The starting design was a 64-residue helical minibinder modelled against a bacterial nicotinate-nucleotide adenylyltransferase.

Target sequence: MKDKTGVIHGRFQMLHKGHMEYLLAGKERCQHLIIGICNPDPILTKYSDANPHRSLPLSNPLTYFERYQMIQGSLLENNISMEEFDIVPFPINYPELLSNYAPKDAKYYMTIYDQWSMDKKAALEEYGYHVEVMWQRTNEQKFTSGTEVRRRMVAGESWHHLVTDFVYRYVKEHKIDIRIRQIAAEEGKSDD

Starting binder: MTFRRLMLAMDDDDDEAAAARIVRFVETHNATESERERIRERIRSFAESSPANAERYRELLRRL

In silico complex, binder last:
């Protein structure tokens, strides 16, 4: 019997095929999938660290809306209809707020890679969320990463095969690859 | 941000993002030795899983 509601969260800076495999697997386990986008406003973290004048880091190049559109378009491209999912902000580092964005009684899916994953699961359970381990994997089993996709964009290496066709077109149309190279160049200059 | 909130925010998919959050945490908090050792273990795993960036992660370890 499928779960009524499943929840998967991530930063999706940027959506890639490893994410898509996980989202599609999660959708198979539930009637309705909620996708939580973590760190929905990266600009706010810019002013809260010891170096408040630093430009946005390379790790956070996309707005919430861009990530939303990439996920939505990729799920539709994979024949998941609009009625089968919702995409919401997901402030994971403030677990007391998560029930504002997704039902507390939903099944919160996770992958376990290491002790950090286990500790995260335990922390969420302490806040009353129902965590279900969907996969247990090693880091060597990862297809790719957000870091690797962005690195290839900066280096001029091929990355089309790491993302969905929708994400590729979206990046090119919105010149996001140019933005990412600019951010990388700015970080390099600050070290000089 | 407390160590618990760092742990919840840790990005299993994105070593660069995880490293950036760790640096910010260490720069803004007085981490315990136990917390520091957990952080070092995490960064060592980044170096092992990313040969292209391994020296960057080893340099980060020297700062911690």

The binder's first helix lay against the target's Trp116 and a patch formed by Pro95, Ala123 and Leu124. An aspartate-rich loop and the start of the second helix met the target's His16, His19, Arg11, Thr147 and Arg150, while the third helix covered more of Trp116. All structures and outcomes here came from a computational model, so they are plausible predictions that no measurement has checked. Replacements are always in the binder, and the residues they touch belong to the target.

The first design combined D13F, D14S, E16D and R24L. Asp13 had hydrogen-bonded to the target's His16, His19 and Gly146 backbone, and Asp14 had paired with Arg11 and Arg150. Glu16 had contacted Leu58, Thr147 and Arg150, and Arg24 had rested on Asp49. The design ranked far worse, with no reliable placement on the target. Removing two carboxylates from a site rich in arginine and histidine was a likely cause.

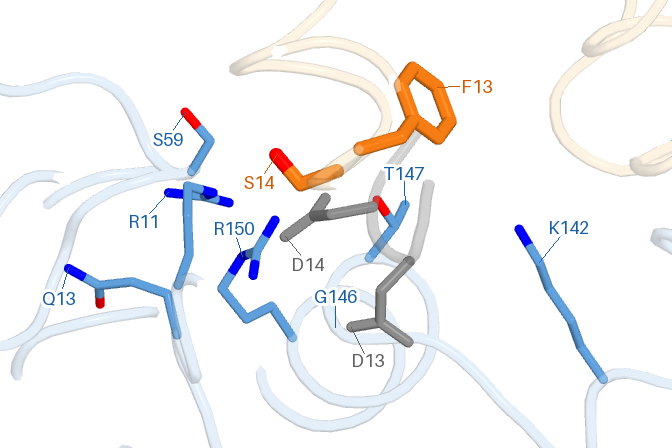
D14S and D13F laid onto the earlier pose near the target's Arg11, Thr147 and Arg150, with old side chains gray, new ones orange and target residues blue. Each close-up shows one of several predicted models, with close polar atoms joined by dashes; a bond that most other predictions lack is treated as absent in the text.

Next came M10S, D13G, E16A and A17G. Met10 had leaned on the target's Trp116, Asp13 had held the two histidines, Glu16 had paired with Arg150, and Ala17 had grazed Thr147. The predicted loss was large, and the model could not settle on a pose. Shortening these side chains removed contacts, and two glycines may also have loosened the binder.

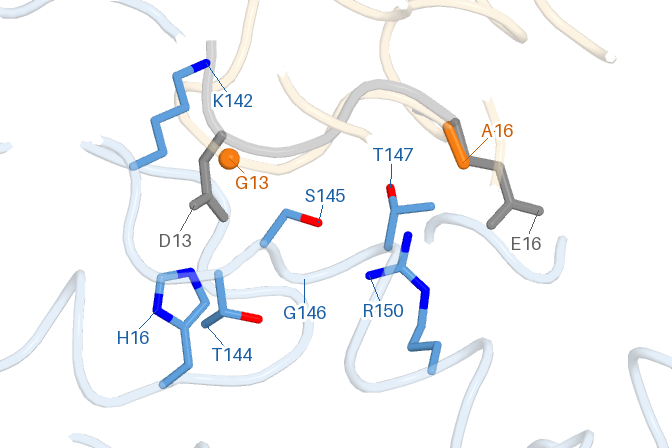
D13G and E16A near the target's His16, Gly146, Thr147 and Arg150.

L8T changed a leucine that sat against the target's Pro95, Ala123 and Leu124, with a backbone hydrogen bond to Lys120. The modelled interface deteriorated. Threonine reached the same three nonpolar residues but lost the hydrogen bond. Being shorter, more polar and less suited to a helix, it probably fitted the patch less well.

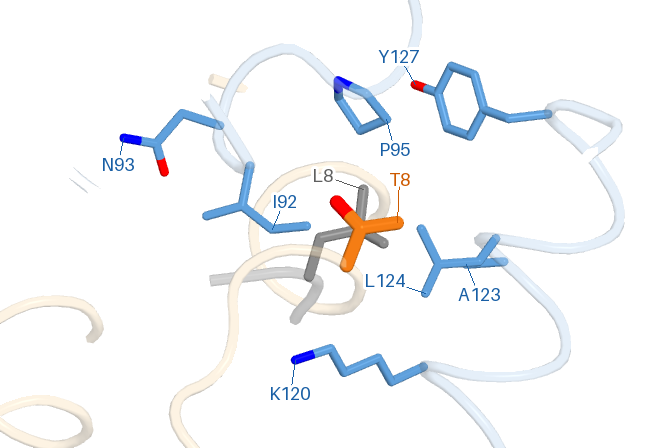
L8T beside the target's Pro95, Lys120, Ala123 and Leu124.

R4M, M7R, L8W and D11Y were tried together. Arg4 had formed a salt bridge with the target's Glu126, Met7 had touched Trp116 and Asp119, Leu8 had occupied the nonpolar patch, and Asp11 had paired with Arg11. The set was computed to be highly unfavorable and gave no dependable pose. Two lost charge pairs and crowding by tryptophan were plausible, inseparable causes.

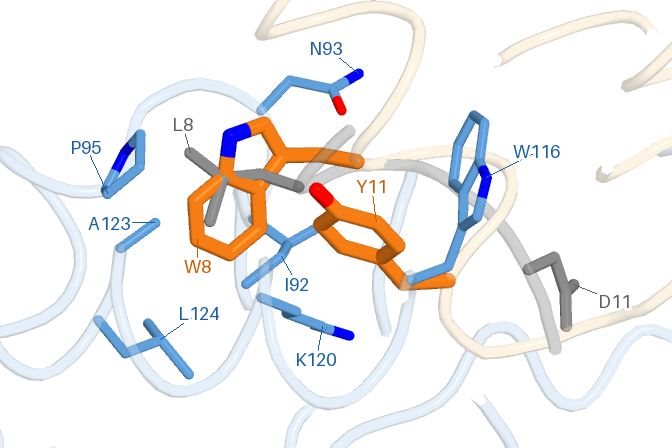
L8W and D11Y with the target's Pro95, Trp116, Lys120 and Leu124.

E27R reversed the charge of a glutamate that only brushed the target's Ala50. It was predicted to be tolerated, and the starting design remained the running best. The arginine found no lasting partner, suggesting that charge mattered little at this edge.

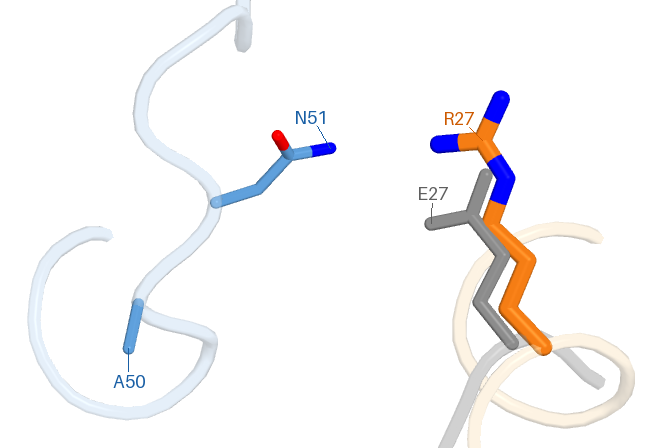
E27R near the target's Ala50 and Asn51.

E16D and R38K shortened two charged residues. Glu16 had touched the target's Leu58, Thr147 and Arg150, while Arg38 had lain on Trp116 and paired with Asp119. The ranking hardly moved, and neither was kept. Asp16 held on to Thr147 and Lys38 made a backbone hydrogen bond to Trp116, but the salt bridges to Arg150 and Asp119 disappeared, so these seemed dispensable.

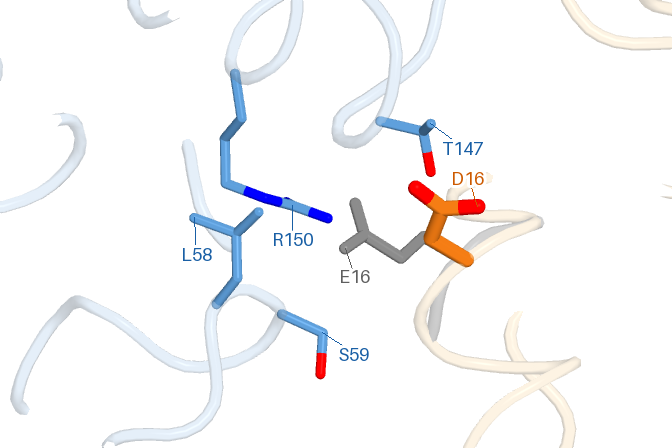
E16D beside the target's Leu58, Thr147 and Arg150.

D15Y and E16T altered the start of the second helix, where both old residues made backbone hydrogen bonds to the target's Thr147. The result was a predicted loss. Both new residues only skimmed Thr147, and the binder's Asp13 gave up some contact with His19 and Gly146. Acidic residues suit the start of a helix, so replacing both may have disturbed the adjoining loop.

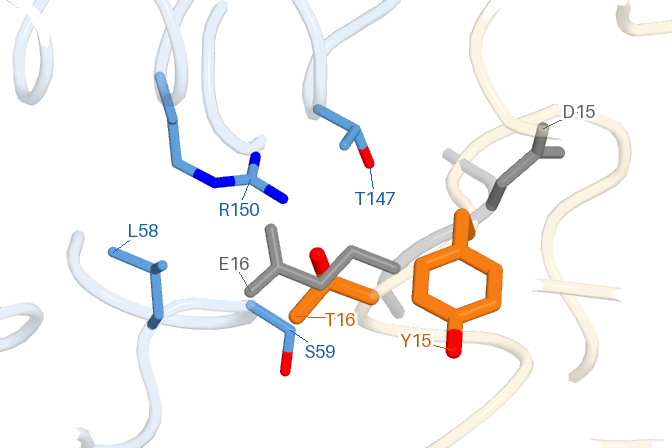
E16T and D15Y near the target's Ser59, Thr147 and Arg150.

Another design carried D13Y, D14E, T28D and I39R. Asp13 and Asp14 had engaged the target's histidines and arginines, Thr28 had touched Ala50, and Ile39 had lightly met Trp116. It ranked far worse and could not be placed with confidence. Position 14 stayed negative, but tyrosine and glutamate may have been too large for the site, and the other replacements could have contributed.

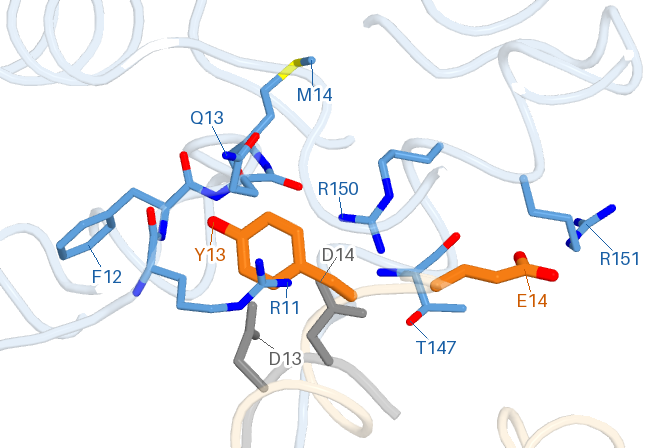
D13Y and D14E laid onto the earlier pose near the target's Arg11, Thr147 and Arg150.

D12Y came with R24N. Asp12 had contacted the target's Tyr113, Ser117 and Lys142, close to the like charge of Asp114, and Arg24 had touched Asp49. The modelled interface improved, and this became the running best. Tyr12 lay against Tyr113, Trp116 and Ser117, hydrogen-bonded to the Ser117 backbone and kept the backbone bond to Lys142. Asn24 only grazed Tyr47. Trading a repelled charge for an aromatic ring was the likelier explanation, though neither replacement was tested alone.

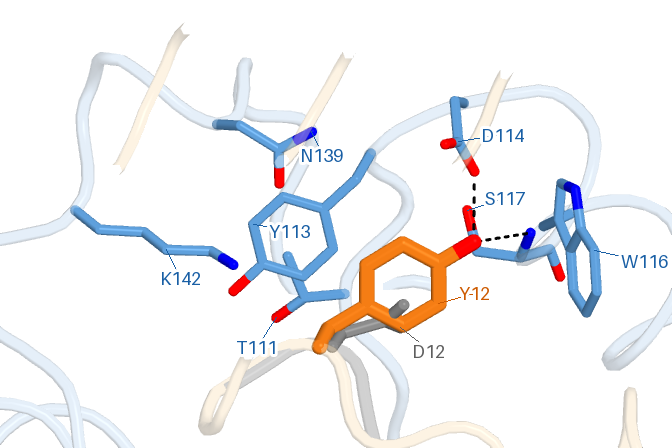
D12Y among the target's Tyr113, Asp114, Trp116, Ser117 and Lys142.

M7H, A9G, E16D and R38K were then applied to that design. Met7 had touched the target's Trp116 and Asp119, Ala9 had touched Asn93, Glu16 had met Thr147 and Arg150, and Arg38 had engaged Trp116 and Asp119. The combination was predicted to be damaging. His7 kept the same partners, but Gly9 and Lys38 made only faint contact, and the bridges to Arg150 and Asp119 were lost. Since E16D and R38K had been tolerated earlier, suspicion fell on the first helix, which glycine could have destabilized.

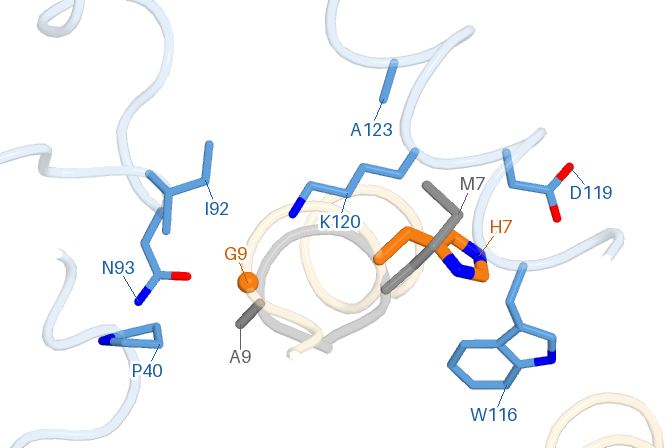
M7H and A9G near the target's Ile92, Asn93, Trp116 and Asp119.

R5E was paired with A52V. Arg5 had hydrogen-bonded to the backbone of the target's Asn93, touched Tyr94 and formed a salt bridge with Glu96, whereas Ala52 had hardly reached Arg151. This design ranked worse. Glu5 retained only a trace of contact with Asn93, and Val52 had no steady partner. Glutamate cannot donate the hydrogen bond and may have been repelled by Glu96.

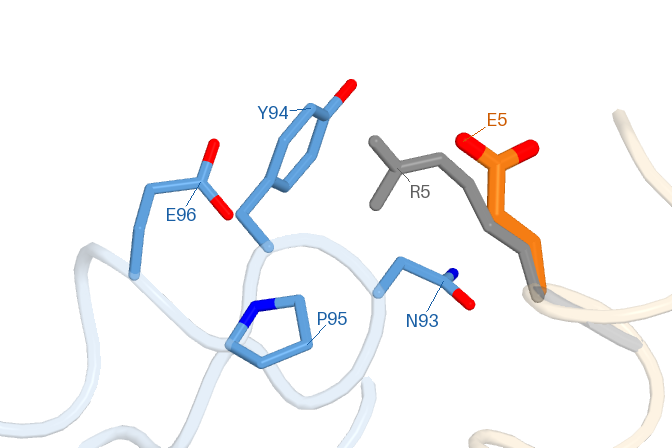
R5E beside the target's Asn93, Tyr94 and Glu96.

R5Q, M7I, N24Q and R42Q followed. Arg5 had engaged the target's Asn93, Tyr94 and Glu96, and Met7 had met Trp116 and Asp119. Asn24 had brushed Tyr47, and Arg42 had lain on Trp116 while pairing with Asp114. The set was computed to be favorable and became the running best. Gln5 preserved the Asn93 hydrogen bond, Ile7 added contact with Lys120, Gln24 had no steady partner, and Gln42 hydrogen-bonded to Asp114 while staying on Trp116. The binder's Leu6 and Ile39 also settled against Trp116. Neutral donors seemed adequate in place of the two salt bridges, but no single replacement could take the credit.

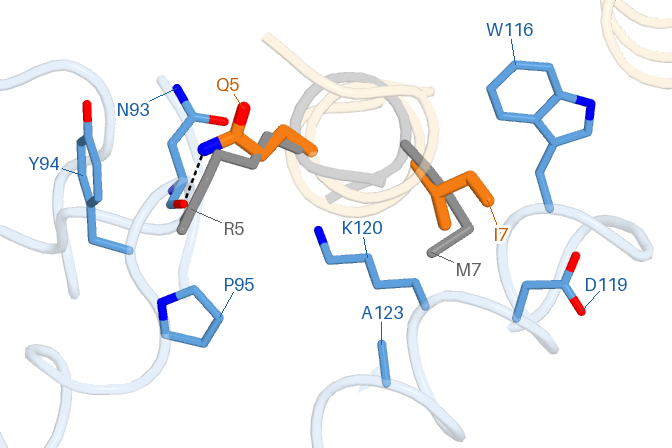
M7I and R5Q with the target's Asn93, Trp116, Asp119 and Lys120.

E27P replaced a second-helix glutamate that had no persistent target contact. A predicted loss followed. Proline made no steady contact either, but the binder's Tyr12 lost Asp114, and Asp13 lost a backbone hydrogen bond to Gly146. Because arginine had been tolerated here, the likely problem was proline distorting the helix.

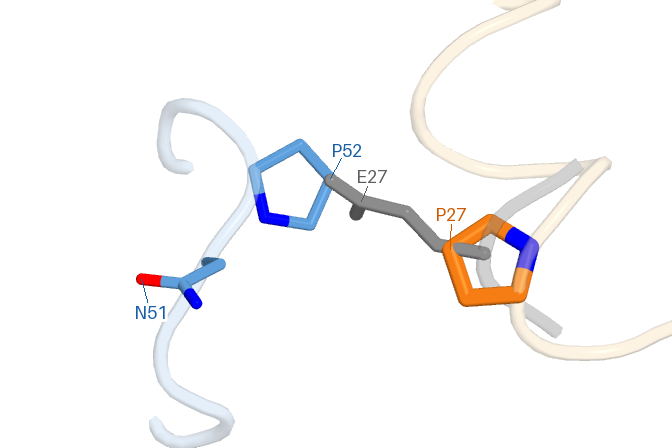
E27P near the target's Asn51 and Pro52.

A9S added a hydroxyl to a residue that lightly touched the target's Ile92 and Asn93. It was predicted to be advantageous and was carried forward as the running best. Serine made the same light contacts, which left the gain unexplained.

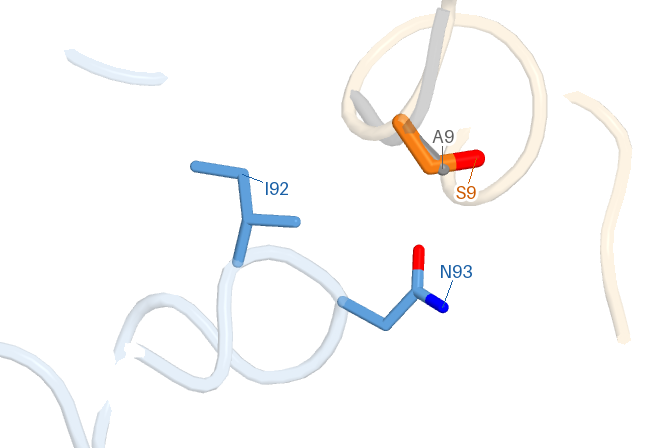
A9S beside the target's Ile92 and Asn93.

R4V, I7M, Y12D and E16D were introduced together. Arg4 had met the target's Ala123 and Glu126, and Ile7 had touched Trp116, Asp119 and Lys120. Tyr12 had engaged Tyr113, Asp114, Ser117 and Lys142, and Glu16 had rested on Thr147. The modelled interface deteriorated sharply. Val4 had no steady partner, Met7 lost Lys120, and Asp12 kept only Tyr113 and Lys142, while Asp16 stayed on Thr147. The result was consistent with tyrosine being valuable at position 12, although losing the Glu126 bridge may also have mattered.

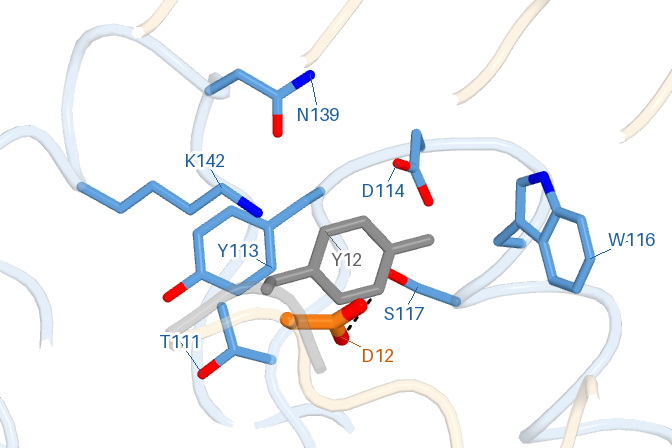
Y12D among the target's Tyr113, Asp114, Ser117 and Lys142.

Another set comprised D14N, D15E, E16K and R21M. Asp14 had bridged the target's Arg11 and Arg150, Asp15 and Glu16 had held Thr147, and Arg21 had grazed Asn93. The predicted loss was large. Asn14 hydrogen-bonded to Ser59 and Arg150 but formed neither salt bridge. Glu15 barely reached Thr147, Lys16 turned to Glu187, and Met21 still grazed Asn93. The new charge pair apparently could not make up for the weakened hold on the arginines and Thr147.

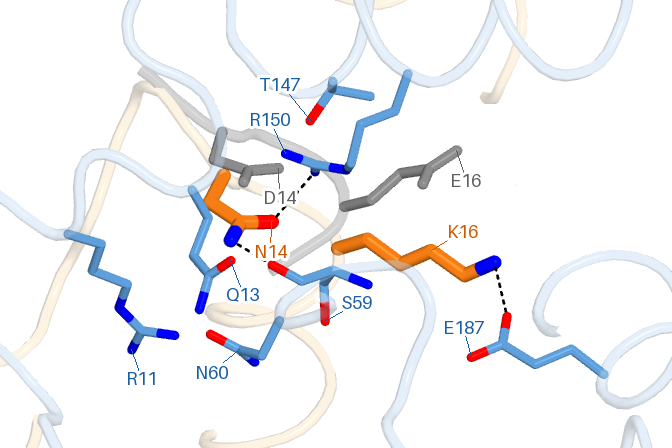
D14N and E16K near the target's Arg11, Ser59, Arg150 and Glu187.

H29N and S45N changed a histidine with no steady target contact and a serine that hydrogen-bonded to the target's Asn139. The design ranked about level with the running best and was not kept. Asn29 stayed out of contact and Asn45 only brushed Asp114 and Asn139, suggesting that the hydrogen bond contributed little.

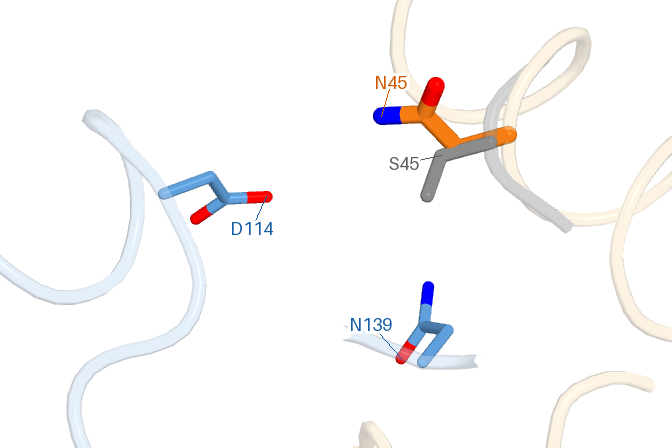
S45N near the target's Asp114 and Asn139.

D11Q, D13K, D14Q and Q42F were also tried. The three aspartates had engaged the target's Arg11, His16, His19 and Arg150, and Gln42 had contacted Asp114 and Trp116. The set was predicted to be severely damaging, and no trustworthy pose emerged. Removing three negative charges and adding a positive one probably made the loop a poor match for this basic site.

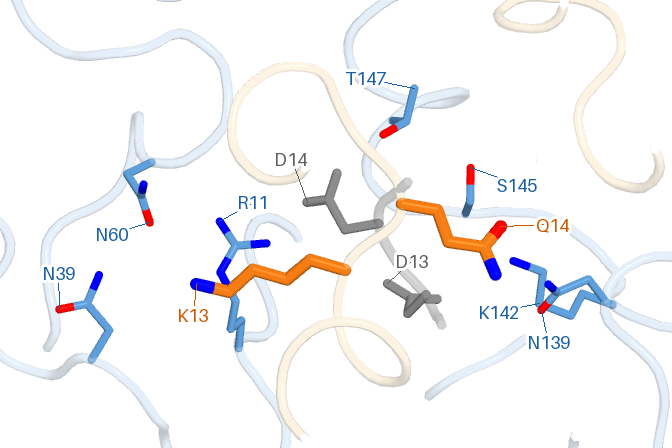
D13K and D14Q laid onto the earlier pose near the target's Arg11, Lys142 and Thr147.

The best design overall carried R5Q, M7I, A9S, D12Y, R24Q and R42Q. It ranked far better than the start, with a confidently predicted interface.

Final binder: MTFRQLILSMDYDDDEAAAARIVQFVETHNATESERERIREQIRSFAESSPANAERYRELLRRL

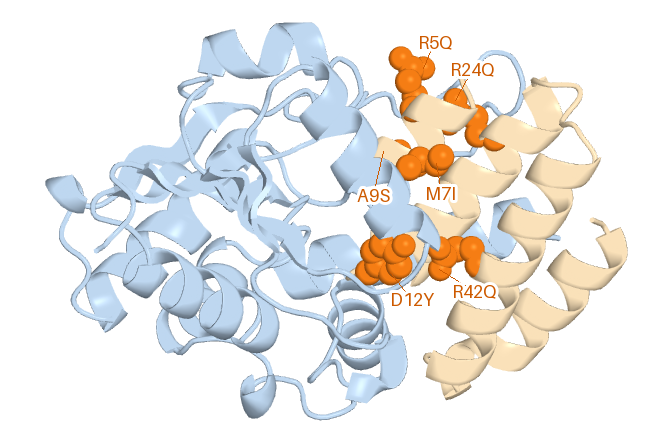
The final complex, with the target pale blue, the binder pale orange and side chains that differ from the start as orange spheres.

For this target, the predictions favor a binder loop with aspartates at 11, 13 and 14, facing the target's Arg11, His16, His19 and Arg150. Every design that altered one of them ranked far worse, though always with other replacements present. Binder position 12 appears to prefer tyrosine to a negative charge beside the target's Asp114. Positions 15 and 16 are best kept acidic and on Thr147, with aspartate at 15 and either acid at 16.

The predictions also favor leucine at binder position 8 against the target's Pro95 and Leu124, and nonpolar cover for Trp116 from Phe3, Leu6, Ile7, Met10 and Ile39. Glutamine suits positions 5 and 42 as a hydrogen-bond donor, serine is preferred at 9, and Arg4 is probably worth keeping opposite the target's Glu126. The model argues against neutralizing or enlarging the loop aspartates, placing an acid near the target's Glu96, and putting proline, or possibly glycine, inside the binder's helices.